The surface covered by this minibinder lay across β-strands and a neighbouring helix of the DUF4143 domain-containing protein from Rickettsia bellii. It offered aromatic and leucine side chains, with charged groups around the edges. All structures and binding effects described here were computed, and none was measured.

Target sequence: MEQLEKYYAKGSLFENMIIIEILKNRLNKGKEEGIYFWRNSHGHELDILIESDKLTPIEVKASKTIIQEFFKGINYWSSLANQEKGYLVYTGDTEQIRGNIEVLPWNKINKIIT

Starting binder, 69 residues: DRERAIRRVERQLRRRGVEPTSVELSPLSPDRYLFRVEAQGVRGLLVMDRALNKVLEAVDGPDDFDFFQ

Predicted starting complex, target first:
Amino acid sequence: MEQLEKYYAKGSLFENMIIIEILKNRLNKGKEEGIYFWRNSHGHELDILIESDKLTPIEVKASKTIIQEFFKGINYWSSLANQEKGYLVYTGDTEQIRGNIEVLPWNKINKIIT
Amino acid sequence: DRERAIRRVERQLRRRGVEPTSVELSPLSPDRYLFRVEAQGVRGLLVMDRALNKVLEAVDGPDDFDFFQ
Repeated sequence: MEQLEKYYAKGSLFENMIIIEILKNRLNKGKEEGIYFWRNSHGHELDILIESDKLTPIEVKASKTIIQEFFKGINYWSSLANQEKGYLVYTGDTEQIRGNIEVLPWNKINKIIT
Repeated sequence: DRERAIRRVERQLRRRGVEPTSVELSPLSPDRYLFRVEAQGVRGLLVMDRALNKVLEAVDGPDDFDFFQ
């Protein structure tokens, strides 16, 4: 409960739901938590970084419509880390690929963790 | 020079009142170091520009959301 309470305090209901689901999936697989948060620093905002073999940026937006601004945080992290892959989770229905970023409906987030 | 980078990170943490119990350095990219920091049960990440020997970004762990803020 303490772990869930701190995540509920950090963002919108949708964002918290996605973070909690990712955390549950990692714990169910016996993995360490490995979740980090990034607040608006230098005008760049990124919701979470997930640590597996690499630090993977994940942006979460409660929107069915995708705008270019949603990718700014992922792109910034990629420029710092020279990393190839990021994810945008949203409330629409369609999976898409936008360059190095995979756009996923919220009910498909199991693809991030596998 | 890795030692200098580690000492700089430790110094910045101590200015914030944080005494690190572990500071692990790894390359993040050709121009960037990544530090995984543990202190008093808290976790965080720091990104440093190698050429400038300066911390560019700080990222908090889940238990310590404002650790570096």

At the outset, binder Leu28, Ser29, Arg32 and Val47 met the target helix bearing Trp77, Leu80 and Ala81. Binder Leu34, Leu45 and Val59 rested on the target's strands, while binder Arg36 and Arg43 formed salt bridges with target Glu51 and Glu33. Each candidate carried mutations in the current lead, initially this starting binder, and was compared with it.

The first candidate, p.Val55Lys, replaced a valine in the binder's fourth strand that had no steady target contact. The modelled interaction got weaker. No reliable pose emerged, and the contacts offered no explanation.

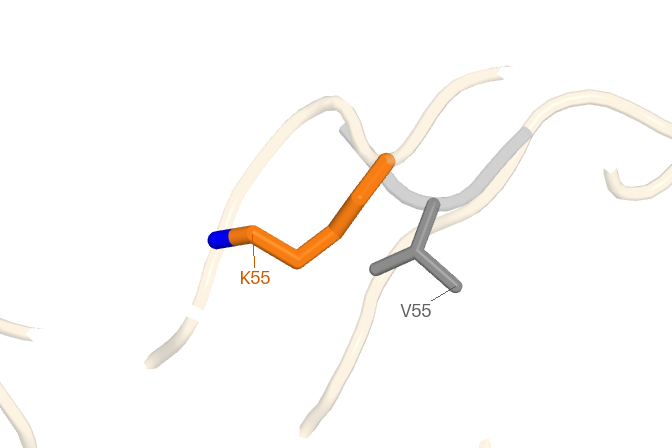
The p.Val55Lys site, with no target residue near enough to draw; close-ups show old side chains in gray, new ones in orange and target residues in blue. In every panel, a dashed line is a polar contact in that particular model; only those that persist from model to model count as bonds in the text.

In p.Pro30Thr+p.Phe65Tyr, two loop residues changed, neither in regular contact with the target. The modelled interaction became much weaker, and the binder could not be placed with confidence. Losing proline's rigidity may have mattered, but the two effects could not be separated.

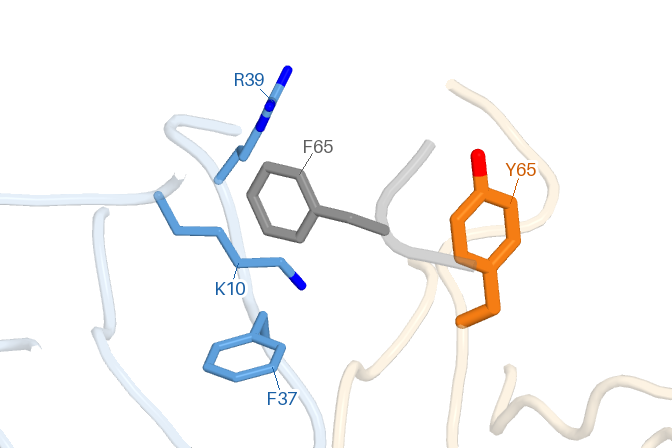
p.Phe65Tyr, overlaid on the earlier pose, with target Lys10, Phe37 and Arg39.

The pair p.Gly44Asp+p.Asp66Glu altered a third-strand glycine that grazed target Tyr36 and a loop aspartate with no lasting contact. A far weaker modelled interaction followed, with an uncertain pose. A charged side chain may have fitted poorly where glycine had none, though that mutation was not tested alone.

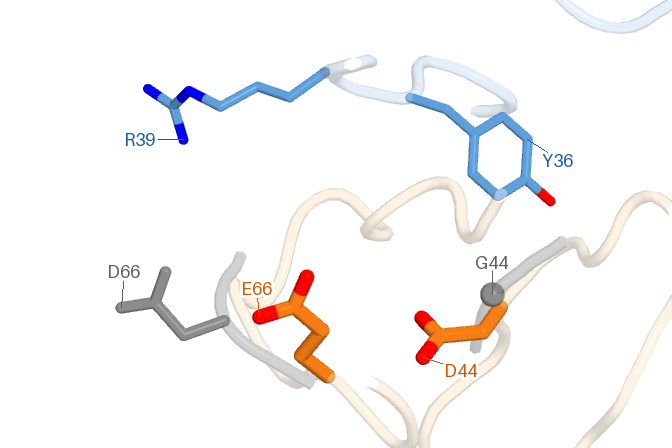
p.Gly44Asp+p.Asp66Glu with target Tyr36 and Arg39.

Next, p.Val47Ile+p.Phe65Trp enlarged a valine resting on target Trp77 and a loop phenylalanine without a steady partner. The modelled interaction weakened sharply. No dependable pose was found, and either larger side chain might have caused crowding.

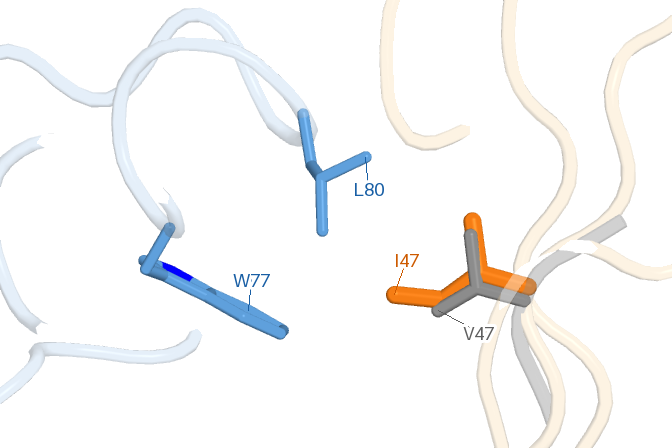
p.Val47Ile with target Trp77 and Leu80.

With p.Pro62Ala, the binder gave up a loop proline that lay against target Tyr7. This candidate's modelled interaction was weaker and its placement unclear. Alanine presumably offered the aromatic ring less surface and left the loop more flexible.

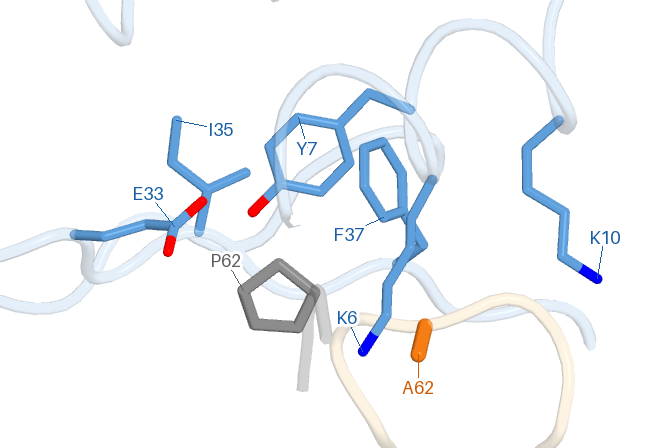
p.Pro62Ala with nearby target residues, including Tyr7, Ile35 and Phe37.

The mutation p.Ser29Asp replaced a first-strand serine that hydrogen-bonded to the backbone of target Leu80 and touched target Ala81. The modelled interaction got much weaker, leaving no trustworthy pose. Serine's hydroxyl can donate a hydrogen bond to a backbone carbonyl, which aspartate ordinarily cannot.

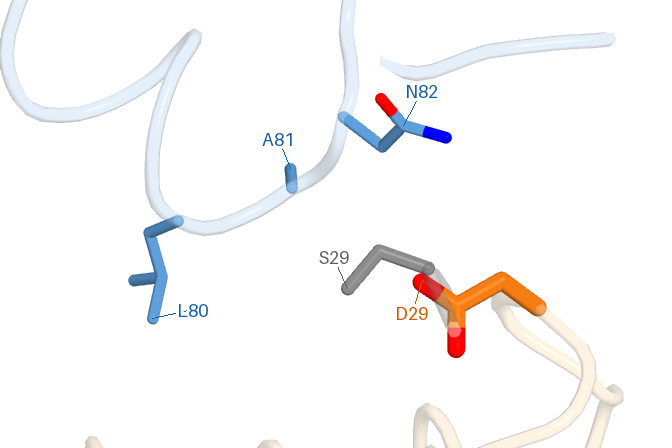
p.Ser29Asp with target Leu80, Ala81 and Asn82.

In p.Leu45Phe, a ring replaced the third-strand leucine nestled against target Tyr36 and Leu55. The result was a far weaker modelled interaction with no settled pose. The space probably suited a branched side chain better than a larger, flat one.

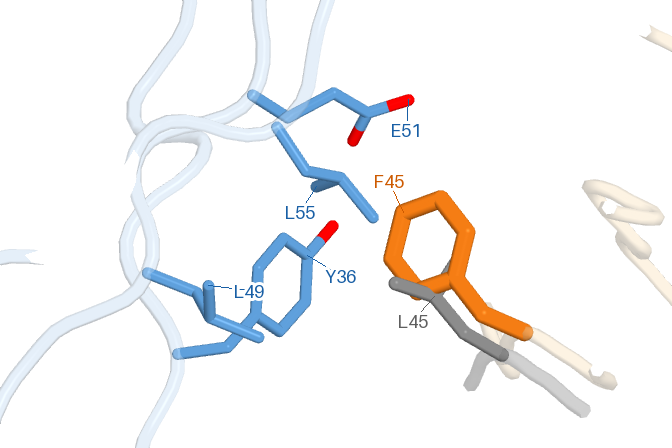
p.Leu45Phe with target Tyr36, Leu49, Glu51 and Leu55.

The candidate p.Arg32Phe+p.Leu56Phe changed a second-strand arginine leaning on target Leu80 and a fourth-strand leucine with no consistent contact. The modelled interaction got stronger, and this became the current lead. Binder Phe32 still touched target Leu80, while binder Phe56 reached target Trp38, Leu49, Tyr76, Trp77 and Leu80. The pose shifted, adding backbone hydrogen bonds from binder Val55 to target Tyr76 and from binder Glu57 to target Arg39. Binder Glu57 lost its hold on target Tyr76, and binder Arg43 its hydrogen bond to target Tyr36. Burying a ring in that hydrophobic cluster was a plausible cause of the gain, but neither mutation was tried separately.

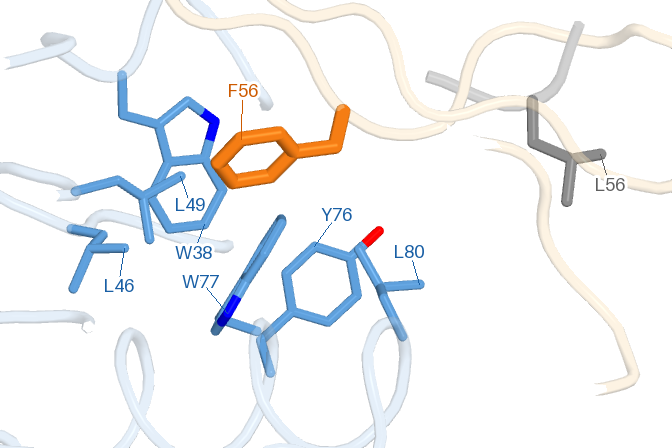
p.Leu56Phe, with the old binder overlaid on the new pose, among target Trp38, Leu46, Leu49, Tyr76, Trp77 and Leu80.

Then p.Val59Pro replaced a fourth-strand valine that now paired its backbone with target Phe37 and touched target Arg39. The modelled interaction weakened greatly. The proline made no steady contact, and the pose moved, parting binder Phe56 from target Trp38 and binder Val47 from target Trp77. Proline lacks an amide hydrogen, so it likely disrupted the strand pairing.

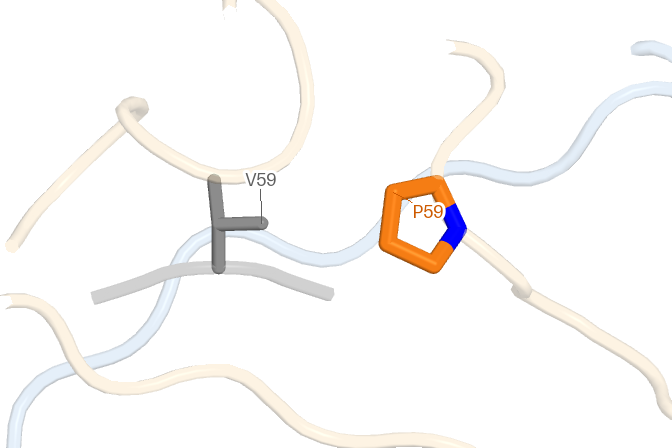
p.Val59Pro, with the old binder overlaid on the new pose and no target residue near enough to draw.

The mutation p.Val55Lys returned, this time at a valine that touched target Leu80 and hydrogen-bonded through its backbone to target Tyr76. The modelled interaction grew stronger, making this the current lead. Lysine kept both contacts, while binder Pro62 left target Tyr7. The contacts did not explain the gain, but the opposite result in the starting binder suggested that the effect depended on the surrounding sequence and pose.

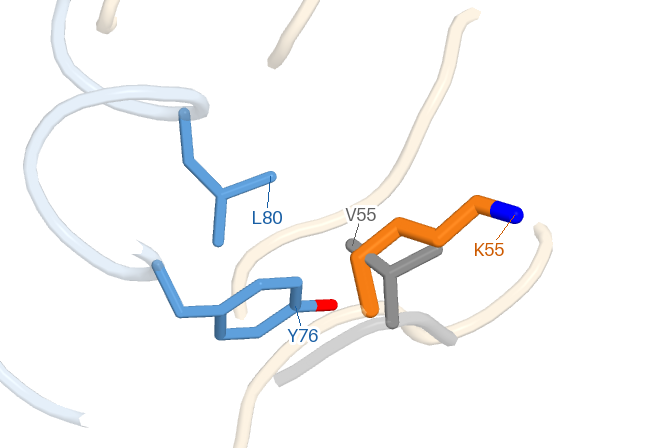
p.Val55Lys with target Tyr76 and Leu80.

In p.Ser29Gln, a longer polar side chain replaced the serine still bonded to the backbone of target Leu80 and touching target Ala81. The modelled interaction became far weaker, and the pose was uncertain. Glutamine can donate hydrogen bonds, so this result and the aspartate one together suggested that serine's small size mattered.

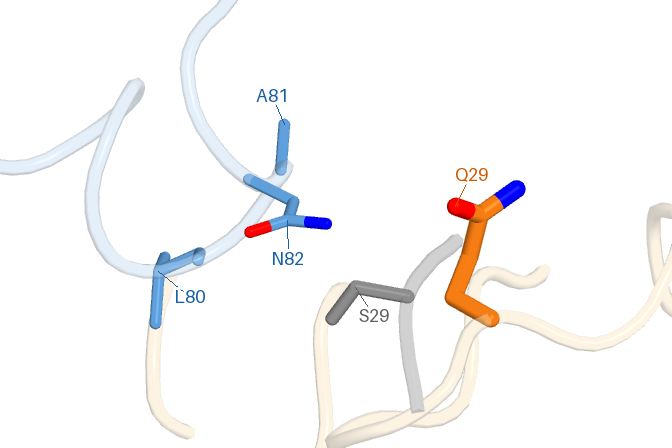
p.Ser29Gln, overlaid on the earlier pose, with target Leu80, Ala81 and Asn82.

The candidate p.Arg43Ile changed a third-strand arginine that by then only brushed target Gly34 and Tyr36. A much weaker modelled interaction resulted. Isoleucine settled against target Tyr36, but binder Ser29 no longer touched target Ala81, nor binder Phe56 target Tyr76. Removing a positive charge near target Glu32 and Glu33 may have contributed.

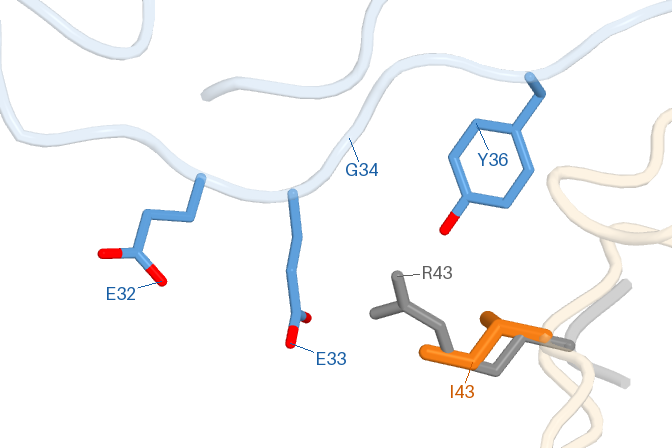
p.Arg43Ile with target Glu32, Glu33, Gly34 and Tyr36.

With p.Asp63Ser, the change fell on a loop aspartate whose backbone hydrogen-bonded to target Arg39. The modelled interaction stayed about the same, so the current lead was retained. Serine preserved that bond, which presumably needed no particular side chain. Binder Gly61 gained a backbone bond with target Ile35, while binder Asp60 lost its links to target Lys6 and Tyr7.

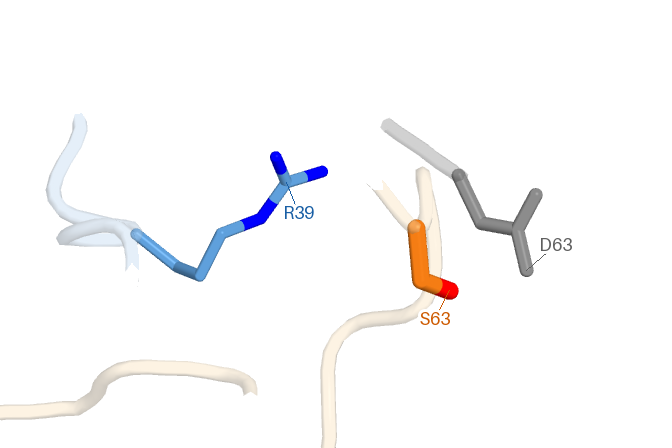
p.Asp63Ser with target Arg39.

The pair p.Leu28Phe+p.Ala58Phe enlarged a first-strand leucine touching target Trp77, Leu80 and Ala81, and a fourth-strand alanine touching target Tyr36. The modelled interaction got far weaker. Binder Phe58 spread across target Tyr36, Phe37, Trp38, Leu46 and Leu49, but the pose shifted. Binder residues 28 and 47 lost target Leu80, and binder Leu45 lost target Leu55. One or both rings may have pried apart the existing fit.

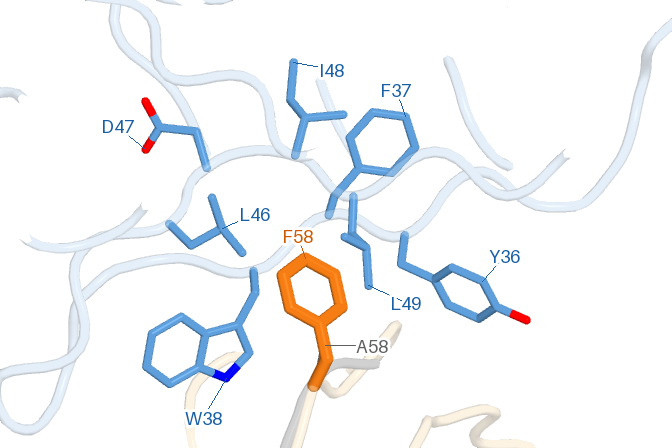
p.Ala58Phe with nearby target residues, including Tyr36, Trp38, Leu46 and Leu49.

In p.Ala58Arg+p.Asp60Met, that same alanine on target Tyr36 changed along with a loop aspartate that formed a salt bridge with target Lys6, hydrogen-bonded to target Tyr7 and touched target Tyr36. The modelled interaction weakened severely, with no convincing pose. Crowding at binder position 58 would fit this result and the phenylalanine one, though both involved a second mutation.

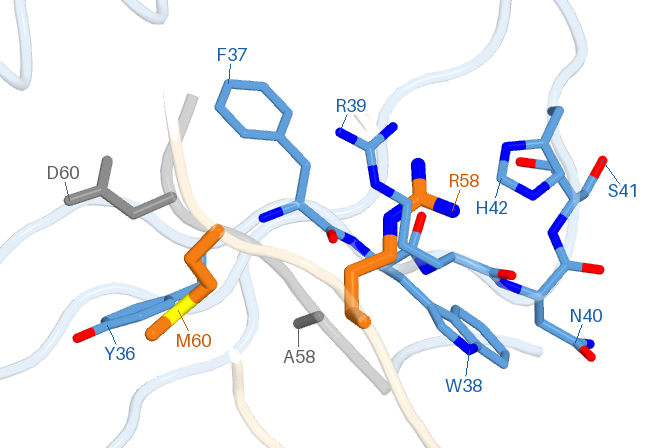
p.Ala58Arg+p.Asp60Met, overlaid on the earlier pose, with target residues Tyr36 through His42.

The mutation p.Val59Ser replaced the valine that paired with the backbone of target Phe37 and rested on target Arg39. The modelled interaction strengthened, and this candidate became the current lead. Serine kept the pairing and hydrogen-bonded to target Arg39, which also gained a salt bridge with binder Asp63. Binder Asp60 lost its contacts with target Lys6, Tyr7 and Tyr36. A small hydroxyl probably suited the neighbouring arginine while, unlike proline, leaving the backbone free to pair.

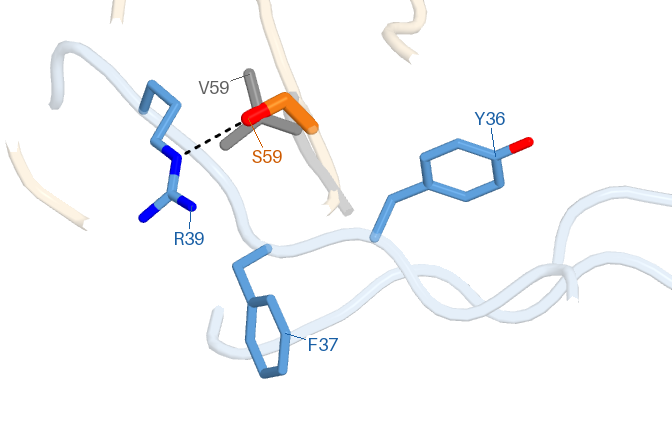
p.Val59Ser with target Tyr36, Phe37 and Arg39.

The best design overall thus carried p.Arg32Phe+p.Val55Lys+p.Leu56Phe+p.Val59Ser. Its modelled interaction was far stronger than the starting binder's, and its interface was predicted with confidence.

Final binder: DRERAIRRVERQLRRRGVEPTSVELSPLSPDFYLFRVEAQGVRGLLVMDRALNKKFEASDGPDDFDFFQ

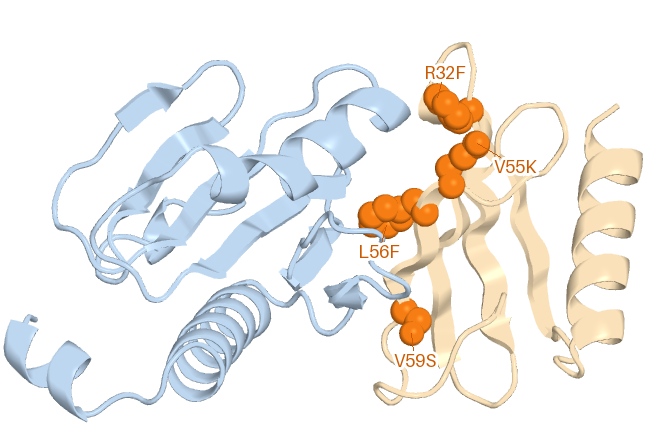
The whole final complex, with the target pale blue, the binder pale orange and side chains that differ from the start as orange spheres.

For this target, the predictions favored a hydrophobic centre with polar edges. In the binder, Phe56 occupied the cluster around target Trp38, Tyr76 and Trp77, and Phe32, introduced with it, joined Leu28 and Val47 over target Leu80. Binder Leu34 and Leu45 covered target Leu55, and lysine at binder position 55 helped only once both phenylalanines were present. At the edges, the models favored small serines at binder positions 29 and 59, with the fourth strand's backbone free to pair with target Phe37 and Arg39. Binder Arg36, Arg43 and Asp63 supplied opposite charges to target Glu51, Glu33 and Arg39.

The predictions disfavored proline at binder position 59, larger side chains at 29 and 45, isoleucine at 43 and, in the starting binder, alanine at 62. Added bulk at 28, 44, 47 and 58 also looked risky, although that evidence came only from paired mutations.